# Minibinder designs against a Streptomyces calcium-binding protein

Target sequence: MDVAAYGKDYDFYGDDAYSVVKIQRAARLTVKASPNPVKKGKALTVTGGLTRADWNTQKYAGYSGQSVKLQFRKIGTSTYTTVKTVKSASAGALKAAVTASVDGYWRWSYAGNSTTGTVKTAGTYIDVK

Starting binder sequence: GENATVYADIKGYPVKFNAEYDEDKLVVYVPTPESMKLMGELQKKFPGLFEDGYEAPAKIVVN

Structure prediction before any mutation:
């Protein structure tokens, strides 16, 4: 087995393969949206937190100053669209206000950077009256 | 399938990672508990190594 060949290709999914891998800190995101249900045309607040692995402490720590997308999909659809982009605040805190329109799912989506991996939350459902 | 174990060679130190595929790309996430302390030591031993994106040669074992 030529070790030099592993640096490029992972097309074979066998027991063993050789490649070059990007080493990044794992990221985590949380999401909460309220009120639920919400009256159409009223404000809905979406909050959350962005953290990433700290290998020195072996814990996740808040990750501030990062652009994070607030995304929405209508109930019955699969494609999220970006409604706002916010910067994570102290301790990684995320907050945005939006106007309630139709039933659907809200999530946070973080694209990552050179040192920190990408992550998205699951959608949190909001019932609009 | 969807998960793999990655045995990365970081400056000659073997480090084990749990990884999964995201749209056919392998995304290396978190050192195993066994390897987590070693990552902290490597950060100290090689200051700045991981601050501007780092790629390592690795052996990949699909679960």
């Amino acid at each position: 087995m030529d070790v030099a060949a592993y640096g490029k290709d992972y097309d074979f999914y066998g027991d063993d393969a050789y490649s070059v891998v990007k080493i990044q800190r794992a990221a985590r995101l949380t999401v909460k949206a309220s009120p639920n249900p919400v009256k159409k045309g009223k404000a809905l607040t979406v909050t959350g937190g962005l953290t990433r692995a700290d290998w020195n402490t072996q814990k996740y720590a808040g990750y501030s100053g990062q652009s994070v997308k607030l995304q929405f999909r209508k109930i019955g659809t699969s494609t999220y669209t970006t409604v706002k982009t916010v910067k994570s605040a102290s301790a990684g805190a995320l907050k945005a206000a939006v106007t309630a329109s139709v039933d659907g799912y809200w999530r946070w989506s973080y694209a990552g950077n050179s040192t920190t991996g990408t992550v998205k939350t699951a959608g949190t459902y909001i019932d609009v009256k | 399938g969807e998960n793999a174990t990655v045995y990365a060679d970081i400056k000659g130190y073997p480090v084990k990672f749990n990884a999964e595929y995201d749209e056919d790309k392998l995304v290396v996430y978190v050192p195993t508990p066994e390897s987590m302390k070693l990552m902290g030591e490597l950060q100290k031993k090689f200051p700045g190594l991981f601050e501007d994106g780092y790629e390592a040669p690795a052996k990949i074992v699909v679960n």

All structures and effects on binding described here were computed, and none was measured.

## Design 1: p.Met39Ile and p.Lys44Ser

In the binder's helix, Met39 rested on target Trp55 and Lys44 grazed target Asn56. Mutating both ranked lower than the starting design, which remained the current lead. The binder shifted, Ile39 only brushed Trp55, and Ser44 made no lasting contact. Branched isoleucine may have lacked methionine's flexible reach.

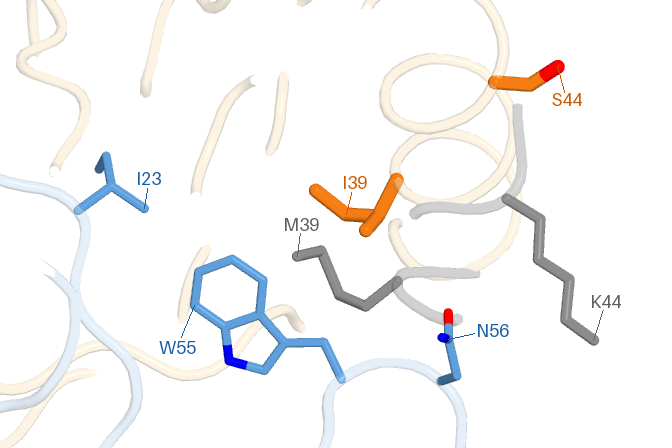
The p.Met39Ile and p.Lys44Ser mutations near target Ile23, Trp55 and Asn56, with old side chains gray, new ones orange and target residues blue. Each close-up shows one of several predicted models, with close polar atoms joined by dashes; only those that persist from model to model count as bonds in the text.

## Design 2: p.Pro31Asp and p.Gln43Ser

Binder loop residue Pro31 and helix residue Gln43 both lay against target Trp55. Replacing them was predicted to improve binding, and this design became the current lead. Asp31 lightly touched target Ala26 and Tyr60, while Ser43 skimmed Trp55. The gain may have come from the binder's third strand, where Leu26 formed a backbone hydrogen bond with target Lys22 and Val27 met target Gln24.

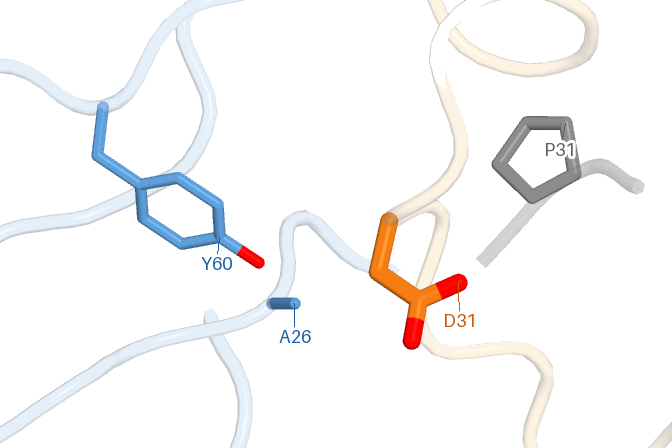
The p.Pro31Asp mutation near target Ala26 and Tyr60, with the old binder overlaid on the new pose.

## Design 3: p.Tyr54Ala and p.Glu55Asp

On the binder's fourth strand, Tyr54 held target Ile23 through packing and a backbone hydrogen bond, and Glu55 lay against target Val20 and Lys22. The design ranked far lower than the current lead. Ala54 kept the hydrogen bond but lost the packing, and Asp55 formed a salt bridge with Lys22. That charge pair probably could not make up for uncovering hydrophobic Ile23.

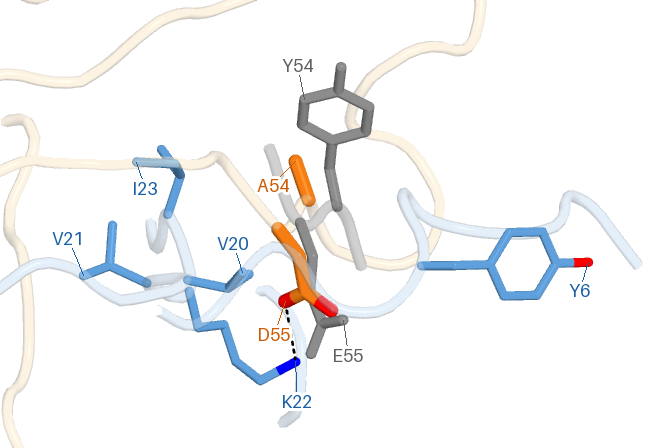
The p.Glu55Asp and p.Tyr54Ala mutations near target Val20, Lys22 and Ile23.

## Design 4: p.Phe50Ile and p.Tyr54Glu

Binder loop residue Phe50 packed against target Trp55 and made a backbone hydrogen bond to target Arg25, while Tyr54 covered target Ile23. Losing both rings was predicted to impair binding severely. In a shifted pose, Ile50 had no stable contact and Glu54 only skimmed target Val21, Lys22 and Ile23. The smaller and charged replacements probably suited this nonpolar patch poorly.

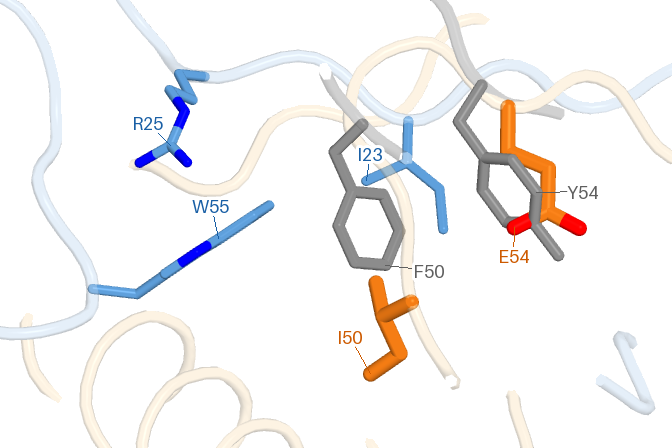
The p.Tyr54Glu and p.Phe50Ile mutations near target Ile23, Arg25 and Trp55.

## Design 5: p.Ala8Trp and p.Ala58Ile

Ala8, on the binder's first strand, grazed target Val21. Ala58, on the fourth, packed against Val21 and paired with the backbone of target Ser19. A much lower ranking followed. Both new side chains touched more of the target, including Gly7, but the binder moved and its Ile10 left target Ile23. The extra bulk may have displaced it.

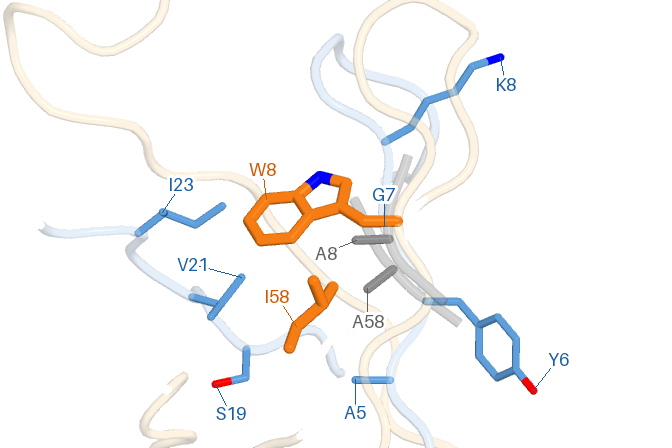
The p.Ala58Ile and p.Ala8Trp mutations near target Gly7, Ser19, Val21 and Ile23, with the old binder overlaid on the new pose.

## Design 6: p.Leu26Ile and p.Ala56Trp

Binder Leu26 packed against target Val21 and paired with the backbone of target Lys22, while binder Ala56 paired with Val21. This design ranked far below the current lead. No reliable binding arrangement emerged, so any explanation was tentative, but tryptophan may have crowded the paired strands.

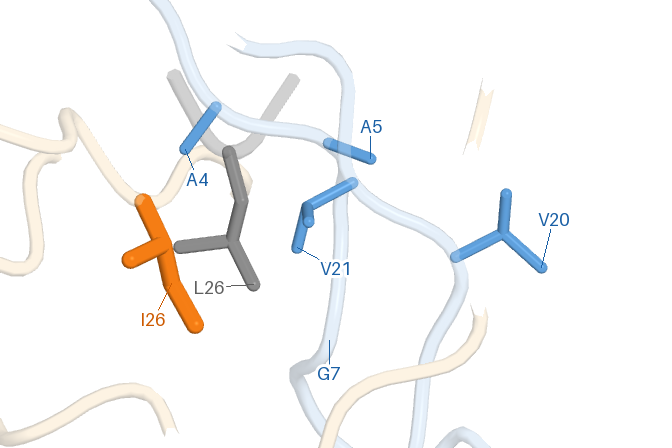
The p.Leu26Ile mutation near target Val20 and Val21.

## Design 7: p.Tyr29Asp and p.Met36Glu

Tyr29, on the binder's third strand, covered target Gln24, Ala26 and Gly117. Helical Met36 nestled among target Ala53, Trp55, Gln58 and Tyr60. The two acidic replacements were predicted to impair binding greatly. The binder could not be placed with confidence, perhaps because carboxylates are costly to bury where nonpolar surfaces had packed.

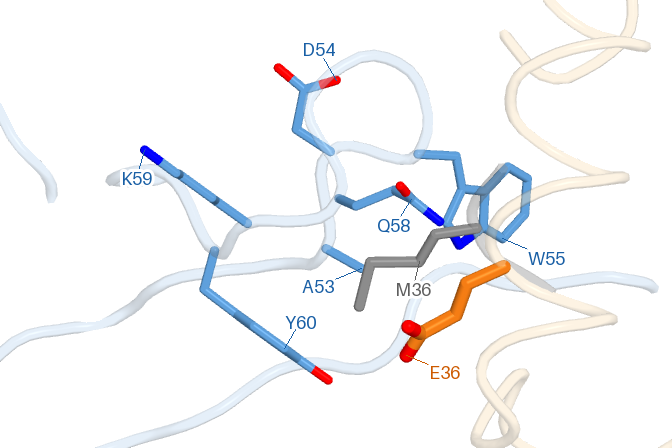
The p.Met36Glu mutation near target Ala53, Trp55, Gln58 and Tyr60.

## Design 8: p.Tyr54Leu and p.Pro57Asp

Binder Tyr54 lay on target Ile23, and nearby Pro57 brushed target Ser19 and Val20. The pair of mutations ranked much lower and left the pose uncertain. Leucine may have been a poor substitute for a flat ring, or losing proline may have loosened the strand.

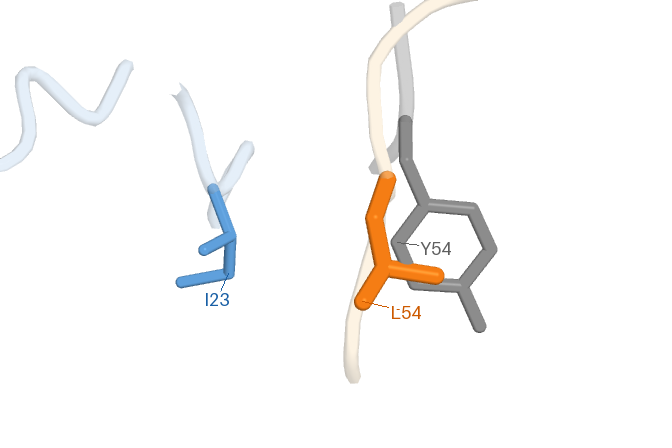
The p.Tyr54Leu mutation near target Ile23.

## Design 9: p.Phe50Ile and p.Tyr54Ile

The binder rings that covered target Trp55 and Ile23 both became isoleucine. Predicted binding was strongly impaired, and no dependable pose was found. Hydrophobicity alone seemed insufficient here, although neither position was ever mutated by itself.

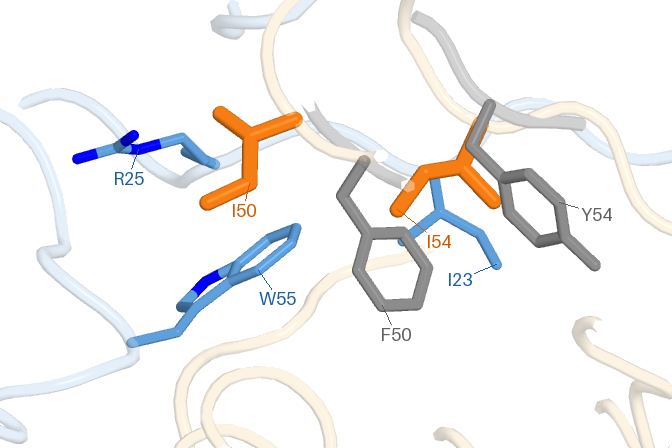
The p.Tyr54Ile and p.Phe50Ile mutations near target Ile23, Arg25 and Trp55.

## Design 10: p.Glu55Asn and p.Ile60Val

Binder Glu55 touched target Val20 and Lys22. Further along the strand, Ile60 packed against target Ala17 and Ser19 and paired with Ala17's backbone. Shortening both ranked far lower. The pose changed, Asn55 retained only Val20, and Val60 lost Ala17. Reduced reach may have loosened the strand's hold.

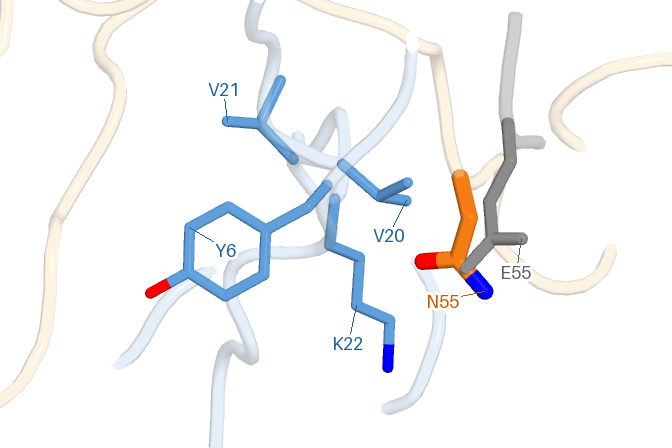
The p.Glu55Asn mutation near target Val20 and Lys22.

## Design 11: p.Pro33Ser and p.Gly40Val

In the binder's helix, Pro33 grazed target Gln58, and Gly40 grazed target Trp55 and Asn56. These mutations were predicted to impair binding sharply. Ser33 still brushed Gln58 and Val40 packed against Trp55, but the binder shifted and its Leu26 and Val27 lost target contacts. Valine's branching or the loss of proline may have disturbed the helix.

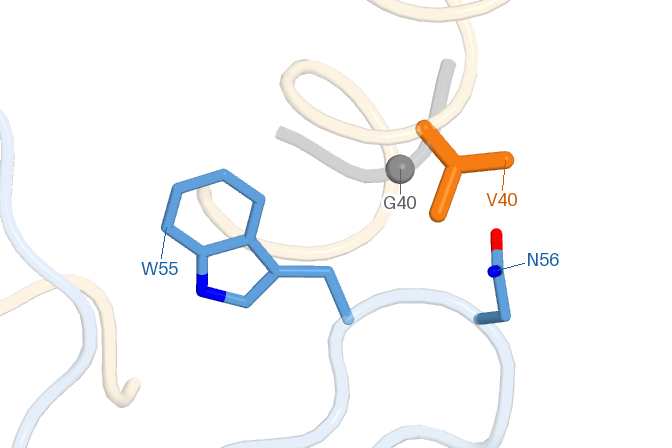
The p.Gly40Val mutation near target Trp55 and Asn56.

## Design 12: p.Ala56Arg and p.Lys59Pro

Binder Ala56 paired with the backbone of target Val21, while Lys59 lay against target Tyr18 and formed a salt bridge with target Asp16. The result ranked far lower. Arg56 kept its backbone bond, but Pro59 lost the salt bridge and met target Ala4 and Ala5 in an altered pose. Proline, which lacks an amide hydrogen, may have distorted the strand, and arginine may have crowded it.

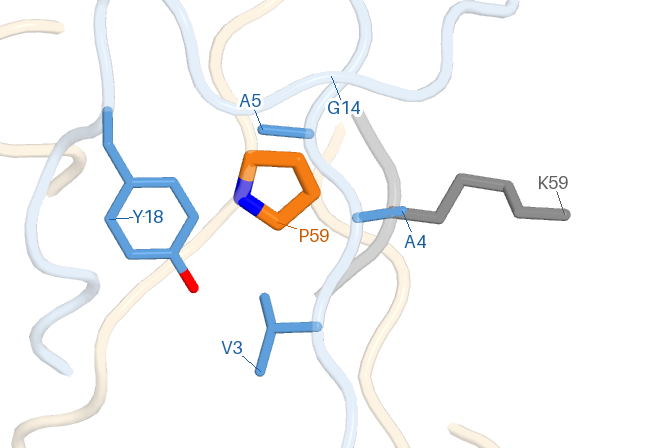
The p.Lys59Pro mutation near target Ala4, Ala5 and Tyr18, with the old binder overlaid on the new pose.

## Design 13: p.Val27Ser and p.Thr32Asp

Val27, on the binder's third strand, rested against target Lys22 and Gln24, while loop residue Thr32 had no persistent contact. This design ranked far higher and became the current lead. Ser27 hydrogen-bonded to Gln24, and binder Val30 gained a backbone hydrogen bond to target Trp55. A hydroxyl plausibly suited these polar neighbors better than valine. Asp32 stayed clear of the target but may have helped by stabilizing the start of the helix.

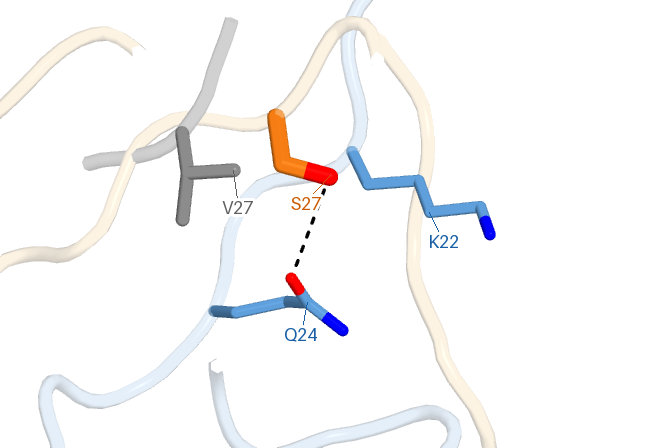
The p.Val27Ser mutation near target Lys22 and Gln24, with the old binder overlaid on the new pose.

## Design 14: p.Lys16Tyr and p.Gly40Trp

Lys16, on the binder's second strand, made no regular contact, and helical Gly40 skimmed target Trp55 and Asn56. The aromatic pair ranked about level with the current lead, which was retained. Tyr16 reached target Ala5 and Tyr6, and Trp40 packed against Trp55 and hydrogen-bonded to Asn56. Position 40 could apparently accept bulk, but the added contacts brought no clear predicted gain.

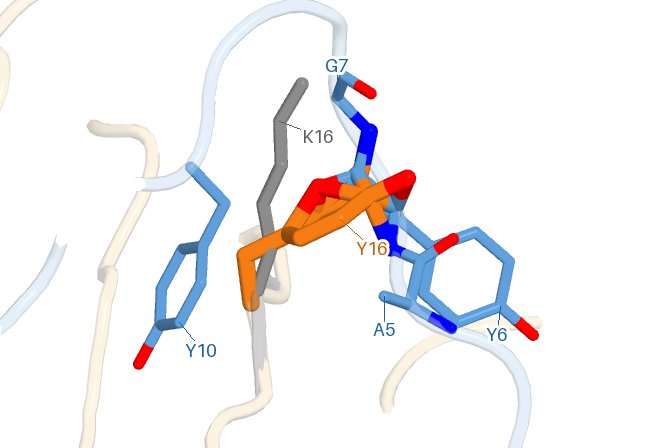
The p.Lys16Tyr mutation near target Ala5 and Tyr6.

## Design 15: p.Asp31Glu and p.Met39Ile

Binder Asp31 now packed against target Ala26 and Tyr60 and hydrogen-bonded to Tyr60, while Met39 lay on target Trp55. Mutating them ranked much lower. Both replacements kept those contacts, so the local picture did not explain the drop. Elsewhere, binder Ile10 and Tyr54 stopped packing against target Ile23, and binder Glu51 lost its salt bridge with target Arg25.

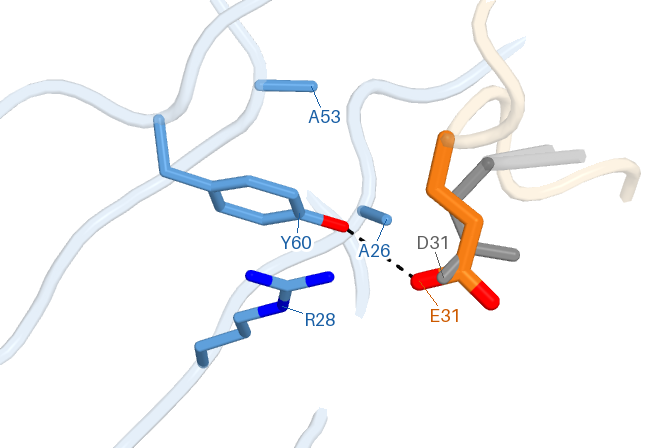
The p.Asp31Glu mutation near target Ala26 and Tyr60.

## Design 16: p.Lys25Arg and p.Val30Tyr

Binder loop residue Lys25 touched target Thr118. Strand residue Val30 packed against target Trp55 and made backbone hydrogen bonds to it and to target Gln24. The mutations were predicted to impair binding greatly. Arg25 lost its contact, Tyr30 merely brushed Trp55, and the binder moved, breaking its third strand's bonds to target Lys22 and Gln24. Tyrosine was probably too large for valine's place.

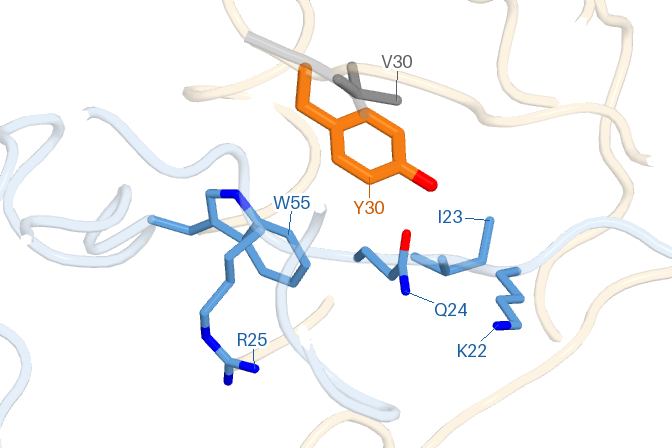
The p.Val30Tyr mutation near target Lys22, Gln24 and Trp55.

## The final design

Design 13 was best overall, carrying p.Val27Ser, p.Pro31Asp, p.Thr32Asp and p.Gln43Ser. It ranked far higher than the start, and its interface was predicted with confidence.

Final binder sequence: GENATVYADIKGYPVKFNAEYDEDKLSVYVDDPESMKLMGELSKKFPGLFEDGYEAPAKIVVN

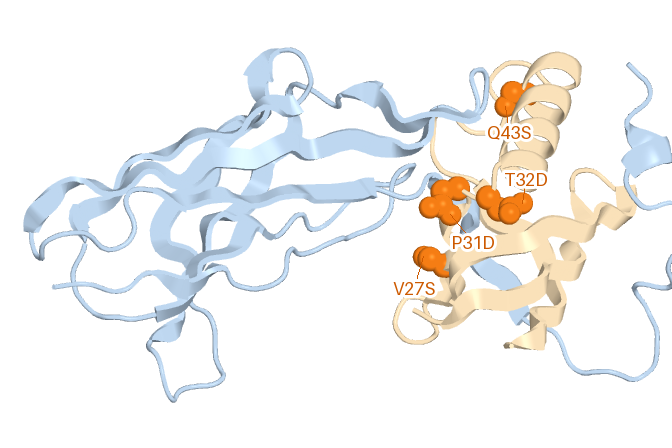
The final complex, with the target pale blue, the binder pale orange and side chains that differ from the start as orange spheres.

## What this target wants from a binder

Because mutations came in pairs, preferences at single positions remained inferences. The predictions favored backbone pairing with the target strand from Ser19 to Gln24, through binder positions 26, 28 and 30 on one strand and 54, 56 and 58 on another. They also favored nonpolar cover for target Ile23, from binder Ile10, Phe17, Val28 and Tyr54, and for target Trp55, from binder Val30, Met36, Met39 and Phe50. Rings were preferred at binder positions 29, 50 and 54, flexible methionines at 36 and 39, and compact side chains at 8, 30, 56 and 58.

Around this core, the favored polar pairs were binder Ser27 with target Gln24, Asp31 with target Tyr60, Glu51 with target Arg25, and Lys59 with target Asp16.

The predictions disfavored bulk or a new proline in the paired strands, acids in place of nonpolar packing residues, and shortening binder Glu55 or Ile60. Extra contacts alone did not raise the ranking, and every design that replaced binder Tyr54 ranked far lower.